The target was the small ribosomal subunit protein bS20 from Nitrospirota.

Target sequence: MPVVHKSTIRRARQSVKRHDRNRATLGALKSLVKKVQAAVAEKKIEDATVSLRQATSALGKAVTKGVMKPNTASRRIARLTLHVNSLSASRS

Starting nanobody (VHH), numbered sequentially along the chain: EVQLVESGGGLVQPGRSLTLSCAASGFSSPILNGGWYRQAPGKQRELVAIIVDDETNYADSVKGRFTISRDNAKNSIYLQMNSLRPEDTALYYCAALEPLSFKLYWGQGTQVTVSS

A model of the two together, with the target as the first chain:
């Protein structure tokens, strides 16, 4: 059986912990993004606004944790924000 | 201070073209993400076109006639409007996100009137 060095074991453990944390963060983001998209599709202005704030905060945190690159988060926030702001309650 | 200023609106005949400009000032870096909206009297505001990085999306009513573009050197977003119709008459607004703050800024609007 090959001998596994301590540094190899430590790197493997740290890699698994980072992957688990990243996967959980990305999974929560996917759920929040789906909430915003659903609220826009159903034209629920209040739900879309609340969900957008939640998604924006979560995307910002993902960048801070190093889970997501800043430009990727910016593109997702921009798309969600621009679509949410197509919702309007204006009537003459 | 961050500002968006639209220009290029006017009165045009059906079938003609018009180019709207949205110049950004006060941003610390070029805008990458923005869009155009329009609102006719008595109607809800609607999204016309968005540009997110290099990806564009259009309302069905303007596909094939309108083109959104960005000029990073001028920090501006444009809307090329071809084959204009009376139903395109509206006040046109641009909106753009500040890159790092994620804050959405709005212009004051520019009027487009399409009438024979």
């Amino acid at each position: 059986m090959p001998v596994v060095h301590k540094s190899t074991i430590r790197r493997a453990r740290q890699s698994v912990k980072r992957h688990d944390r990243n996967r959980a963060t990305l999974g929560a983001l996917k759920s929040l993004v789906k909430k915003v998209q659903a609220a826009v599709a159903e034209k629920k202005i209040e739900d879309a606004t609340v969900s957008l704030r939640q998604a924006t905060s979560a995307l910002g945190k993902a960048v801070t944790k190093g889970v997501m690159k800043p430009n990727t988060a910016s593109r997702r926030i921009a798309r969600l924000t621009l679509h949410v702001n197509s919702l309007s309650a204006s009537r003459s | 201070e961050v500002q968006l200023v639209e220009s290029g609106g006017g009165l045009v005949q059906p079938g003609r073209s018009l180019t709207l400009s949205c110049a950004a000032s006060g941003f610390s870096s070029p805008i990458l993400n923005g869009g155009w909206y329009r609102q006719a009297p008595g109607k809800q505001r609607e999204l016309v076109a968005i540009i997110v990085d290099d990806e564009t999306n259009y309302a069905d009513s303007v596909k094939g006639r309108f083109t959104i573009s960005r000029d990073n050197a001028k920090n501006s977003i444009y809307l090329q409007m071809n084959s204009l119709r009376p139903e395109d008459t509206a006040l046109y607004y641009c909106a753009a996100l500040e890159p790092l703050s994620f804050k959405l800024y709005w212009g004051q609007g520019t009027q487009v009137t399409v009438s024979s």

All structures were modeled, and the effects on binding are estimates that no experiment has tested.

The first mutant, E55Y in the binder's CDR2, underperformed the starting design in silico. E55 had formed a salt bridge with target R79, and with tyrosine in its place the nanobody could not be positioned reliably. A neutral aromatic ring cannot supply the charge that pairs with arginine, which probably accounted for the loss. The starting sequence remained the working design.

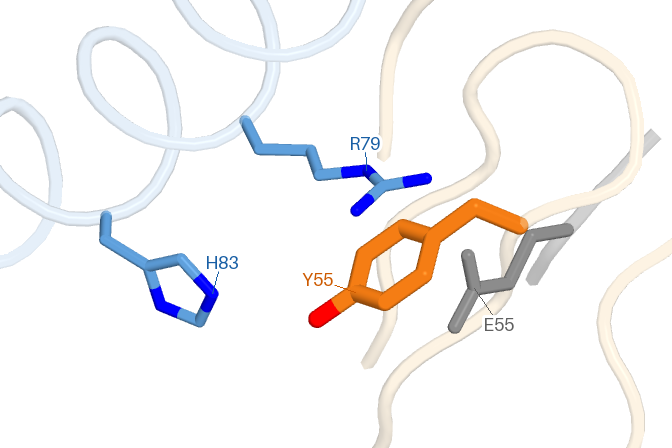
Binder substitution E55Y, with the old side chain in gray, the new one in orange and target R79 and H83 in blue. Dashes in these pictures mark polar contacts in a single prediction; some don't hold up in repeat predictions, and the text doesn't count them.

N57E, also in CDR2, was predicted to bind more tightly. The asparagine had made no consistent contact, whereas the glutamate formed a salt bridge with target R79 and a hydrogen bond to target H83. Its extra length and negative charge apparently suited this basic patch. Nearby, binder V52 gained contact with target A78, while binder I50 lost its packing against target H83. N57E entered the working design.

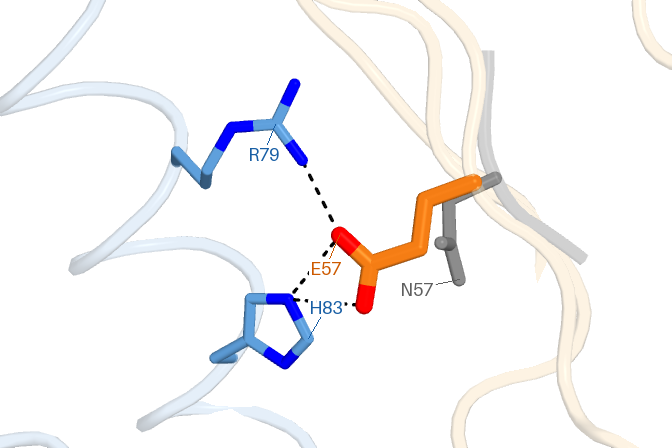
Binder substitution N57E beside target R79 and H83.

G35F, in CDR1, came out far behind in the prediction. The glycine had only grazed target L82, and the mutant had no dependable binding mode. A likely reading is that the close approach to L82 left no room for a phenyl ring, although the ring could also have disturbed the nanobody's own fold.

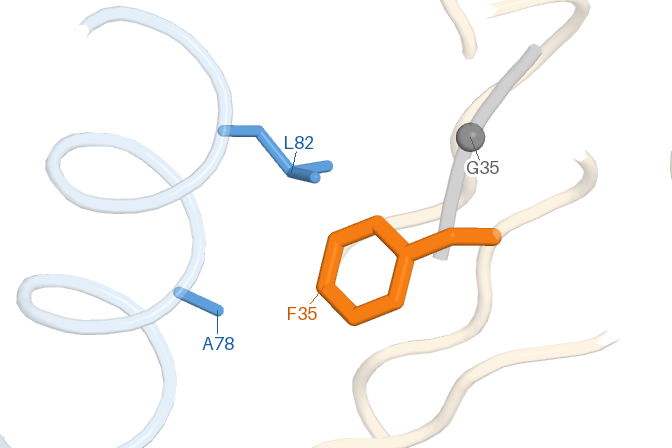
Binder substitution G35F with target A78 and L82.

One residue earlier, G34F was expected to hurt binding. Glycine and phenylalanine both made only marginal contact with target L82, so the added hydrophobic surface bought no real packing. The contacts did not explain the penalty itself, and both glycines were retained.

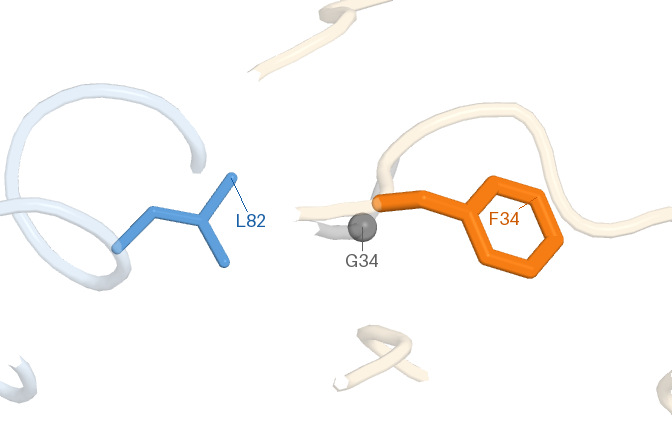
Binder substitution G34F next to target L82.

The CDR1 mutant N33I was predicted to bind much more weakly. N33 had rested against target A78, but the isoleucine version found no convincing placement. Although a hydrophobic residue might seem a natural partner for alanine, isoleucine branches close to the backbone and lacks the polar amide. Either difference could have spoiled the fit.

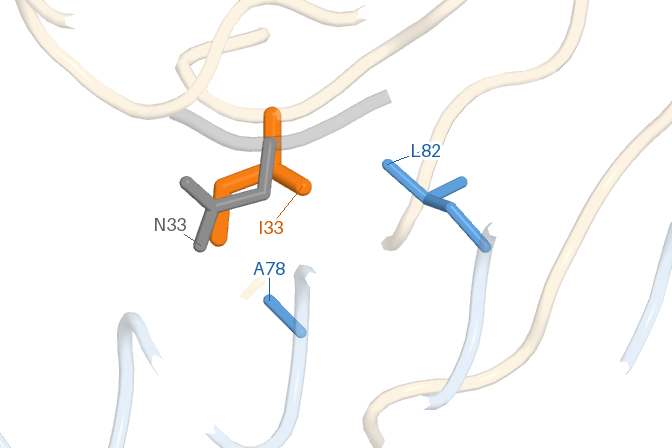
Binder substitution N33I with target A78 and L82.

D53G, in CDR2, left predicted binding about the same. The aspartate had lain against target R75 and formed a salt bridge with it, while glycine kept only a trace of contact. This ion pair seemed to contribute little overall, perhaps because its attraction was offset by the cost of taking charged groups out of water. The working design kept D53.

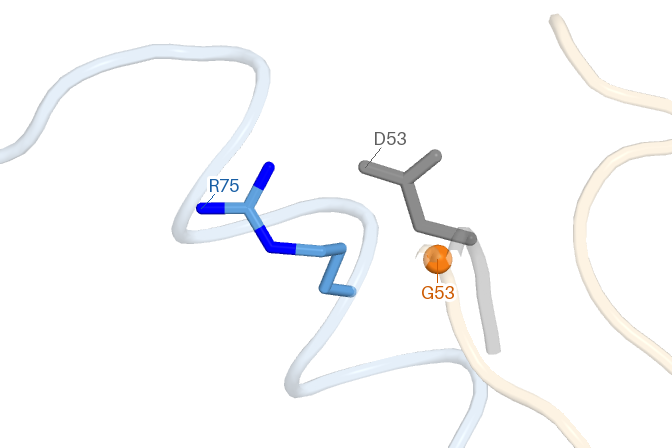
Binder substitution D53G beside target R75.

The charge reversal E57R underperformed in silico. It removed the salt bridge to target R79 and the hydrogen bond to target H83, leaving an arginine that merely brushed the histidine. Binder L47 also lost contact with that histidine. Together with the earlier asparagine, this suggested that position 57 benefited from a negative charge, and that a long polar side chain was not enough.

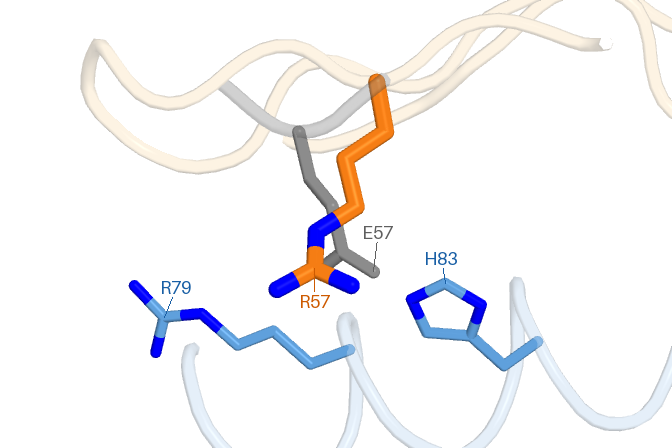
Binder substitution E57R with target R79 and H83.

V52I, in CDR2, came out ahead in the prediction. Isoleucine met the same target residues as valine had, R75, A78 and R79, and its extra carbon may have filled the space between the alanine and the aliphatic stems of the arginines more snugly. Farther away, binder Y37 and L104 gained packing against target N85 and T81, respectively, while binder R45 lost its packing against target S88. V52I was carried forward alongside N57E.

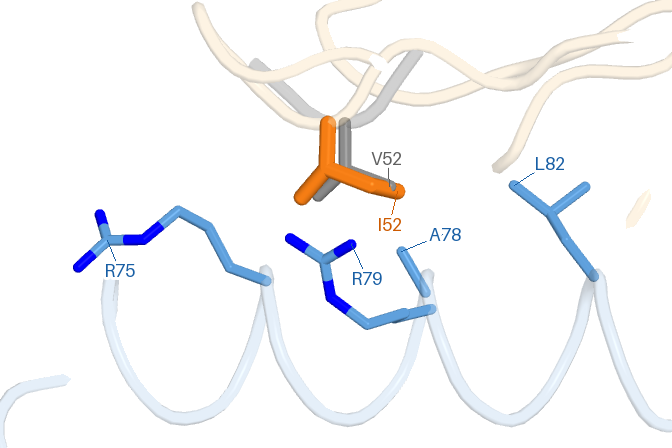
Binder substitution V52I among target R75, A78, R79 and L82.

In CDR3, F102I made no appreciable difference to predicted binding. The side chain nevertheless changed partners, from target S74 and I77 to target L52 and T56, and binder L100 came into contact with target A73. One patch of packing had apparently been exchanged for another of similar worth. The substitution was not adopted at this step.

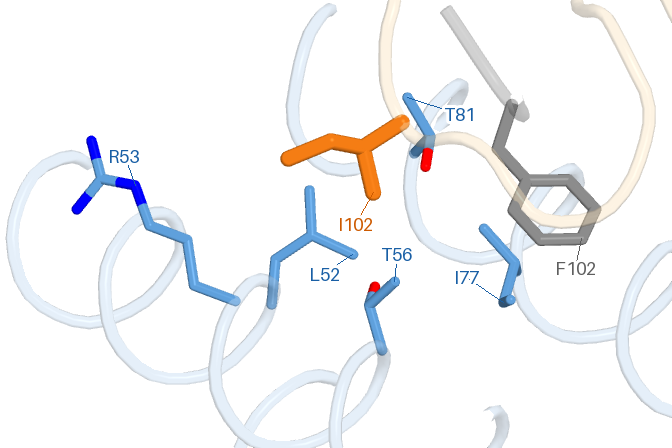
Binder substitution F102I near target L52, T56 and I77, with the old binder superimposed on the new pose.

The double mutant L32K+F102I finished level with the working design in silico. Binder position 32, in CDR1, had no lasting contact with the target as either leucine or lysine. I102 again settled against target L52 and T56, and binder L100 met target A73 and made a backbone hydrogen bond to target S74. These contacts brought no net advantage, so the pair was set aside.

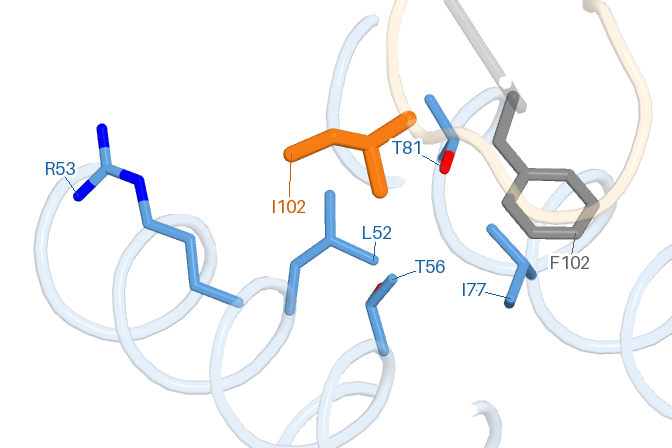
The F102I substitution of L32K+F102I near target L52, T56 and I77, with the old binder overlaid on the new pose.

K103Q, in CDR3, was expected neither to help nor to hurt. Neither lysine nor glutamine engaged the target consistently. Removing a positive charge can look attractive against so basic a protein, but this one probably lay too far from the target surface to matter. K103 stayed.

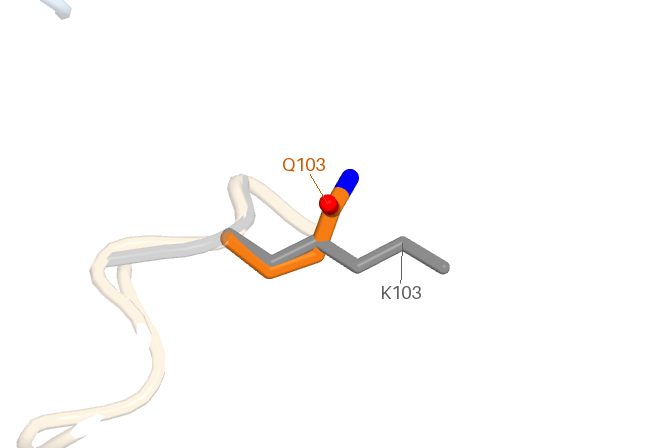
Binder substitution K103Q, with no target residue close enough to be drawn.

I50A+I52T underperformed by a wide margin in silico. Binder I50 had covered target L82, and binder I52 had fitted against target R75, A78 and R79, but the mutant yielded no trustworthy complex. Shortening one side chain and making the other smaller and more polar plausibly stripped CDR2 of much of its hydrophobic face. The damage could not be assigned to either substitution alone.

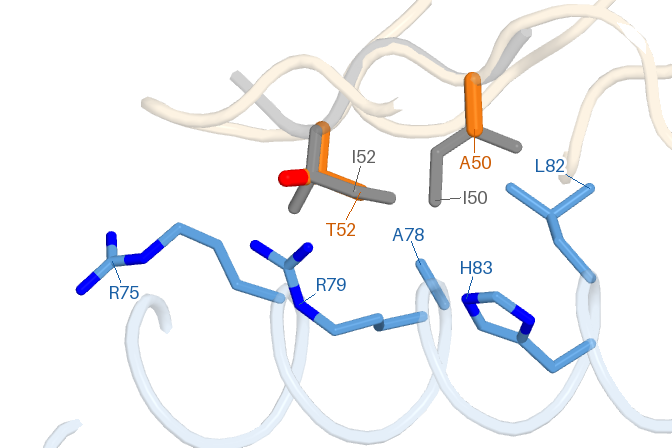
Binder substitutions I50A+I52T, laid onto the earlier design's pose, with target R75, A78, R79, L82 and H83.

With N33T, the nanobody was predicted to bind more weakly. Threonine only skimmed target A78 and L82, where asparagine had made firm contact with A78. Packing was also lost between binder Y37, D53 and L97 and target N85, R75 and T81, respectively, though binder W106 reached target R91. Threonine and isoleucine are both branched at the beta carbon, so the two results at position 33 hinted that this shape fitted poorly.

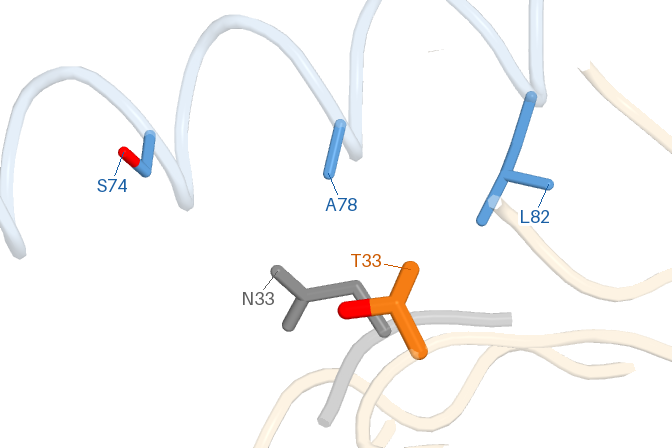
Binder substitution N33T with target S74, A78 and L82.

L97A+F102I, both in CDR3, outperformed the working design in silico. L97 had touched target A78, T81 and L82, of which alanine kept only A78, while position 102 again traded target S74 and I77 for L52 and T56. Binder L100 gained contact with target P70, and binder framework residue R45 gained packing against target S88 and a hydrogen bond to the backbone of target S90.

Because F102I alone had been neutral in the same background, the gain pointed to L97A, at least in the company of I102. A smaller residue at 97 may have let the loop and framework seat better along the target, repaying the contacts it gave up. Both substitutions joined the working design.

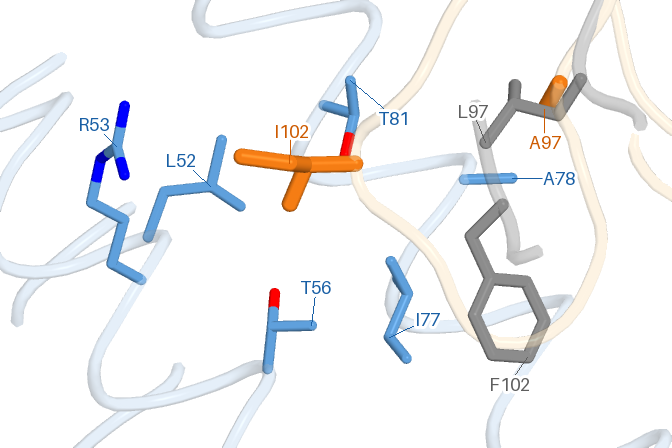
Binder substitutions L97A+F102I with target L52, T56, I77, A78 and T81, the old binder being superimposed on the new pose.

I52M scarcely changed the prediction. Methionine stayed against target R75 and R79 but no longer met A78, and the salt bridge from binder E55 to target R79 disappeared. A flexible hydrophobic side chain thus seemed an adequate substitute, although the contacts did not show what compensated for these losses. I52 was kept.

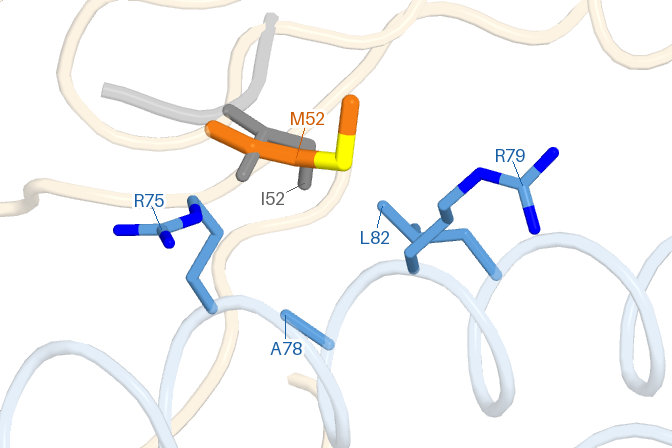
Binder substitution I52M among target R75, A78, R79 and L82.

G34D was predicted to bind about as tightly as the working design. Aspartate, like glycine, lay at the very edge of contact with target L82, and the neighboring binder residue N33 picked up target R75. Position 34 therefore did not strictly require glycine, and the earlier penalty for phenylalanine may have reflected its bulk or hydrophobicity. G34D was not carried forward.

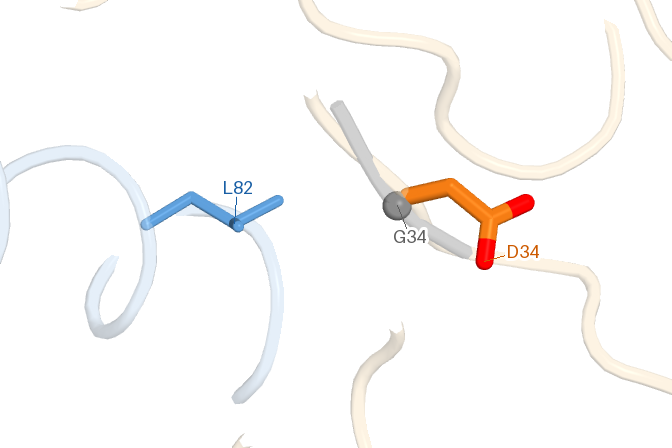
Binder substitution G34D next to target L82.

A97F+I102T came out behind in the prediction. Phenylalanine restored the contacts with target T81 and L82 that leucine had once made, but T102 lay against target I77 instead of L52 and T56. Binder L100 gained target N71 while losing target A73 and its backbone hydrogen bond to S74, and binder R45 lost its packing against target S88. Bulk at 97 may have displaced the loop, although this pair alone could not separate the two substitutions.

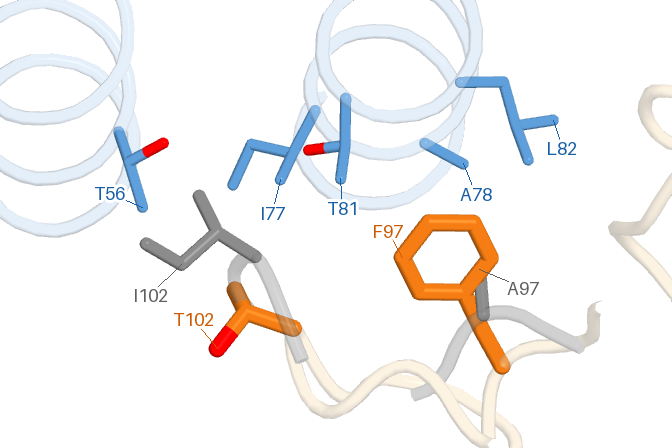
Binder substitutions A97F+I102T with target T56, I77, A78, T81 and L82, the old binder being overlaid on the new pose.

I52H+L104H was expected to hurt binding severely. Binder I52 had nestled against target R75, A78 and R79, and binder L104, in CDR3, against target T81, L82 and N85. With two histidines, no reliable bound arrangement emerged. Polar rings were probably poor replacements for aliphatic side chains along this helix, but the share of each substitution remained unknown.

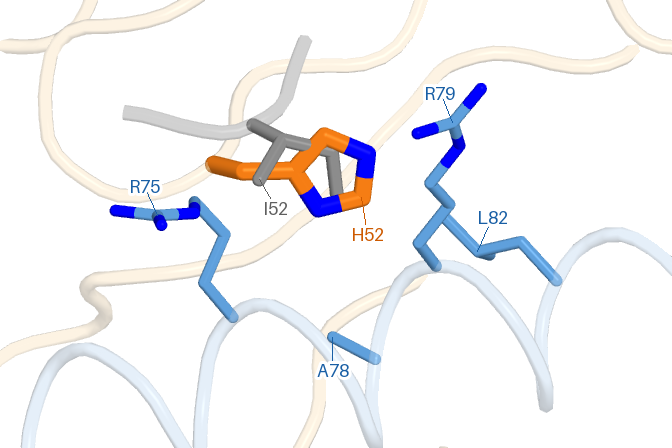
The I52H substitution of I52H+L104H, with target R75, A78, R79 and L82.

I102T by itself performed on a par with the working design in silico and was not adopted. Threonine preserved the contacts with target L52 and T56, suggesting that this site accepted a smaller, more polar side chain. The result also implicated A97F as the likely cause of the loss in A97F+I102T, consistent with a preference for a small residue at 97.

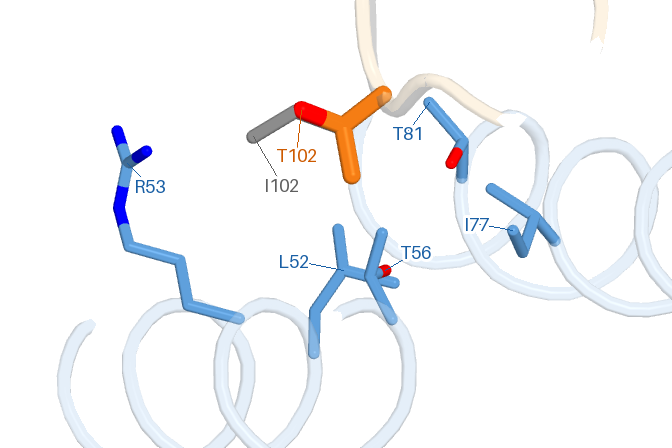
Binder substitution I102T near target L52, R53, T56, I77 and T81.

The best design overall carried V52I+N57E+L97A+F102I. It was predicted to bind far more tightly than the starting nanobody, and its interface was modeled with confidence.

Final sequence: EVQLVESGGGLVQPGRSLTLSCAASGFSSPILNGGWYRQAPGKQRELVAIIIDDETEYADSVKGRFTISRDNAKNSIYLQMNSLRPEDTALYYCAAAEPLSIKLYWGQGTQVTVSS

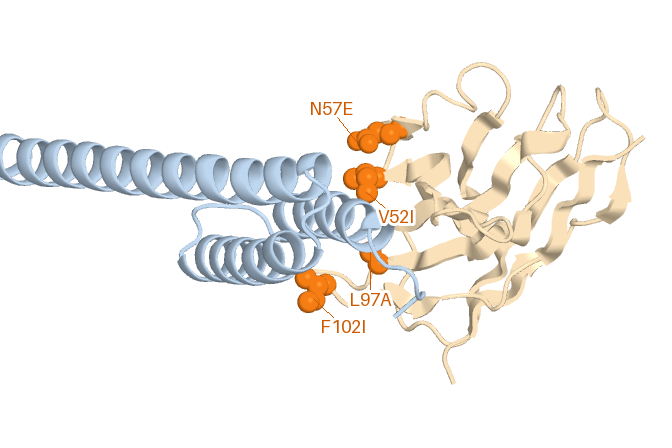
The whole final complex, with the target in pale blue, the binder in pale orange and the side chains of V52I+N57E+L97A+F102I as orange spheres.

Taken together, the predictions favored a binder that laid hydrophobic side chains along the target's C-terminal helix and placed acidic ones beside target R79. In CDR2, this meant keeping I50 against target L82 and having isoleucine or methionine at 52, against target R75 and R79. Glutamates at binder positions 55 and 57 paired with target R79, the latter also reaching target H83, whereas the salt bridge from binder D53 appeared dispensable. In CDR1, asparagine was the preferred residue of those tried at 33, facing target A78.

In CDR3, the predictions favored a small residue at 97, with isoleucine or threonine at 102 against target L52 and T56. Binder L100 lay against target P70 and A73, and binder L104 against target T81, L82 and N85. The binder's framework residues Y37, R45 and W106 held the target from L82 to R91 in the model, though their importance was never tested by substitution.

The changes that the predictions disfavored were phenylalanine at binder positions 34, 35 and probably 97, beta-branched residues at 33, tyrosine at 55, a positive charge at 57, and paired replacements that shrank the aliphatic side chains at 50 and 52 or made those at 52 and 104 polar.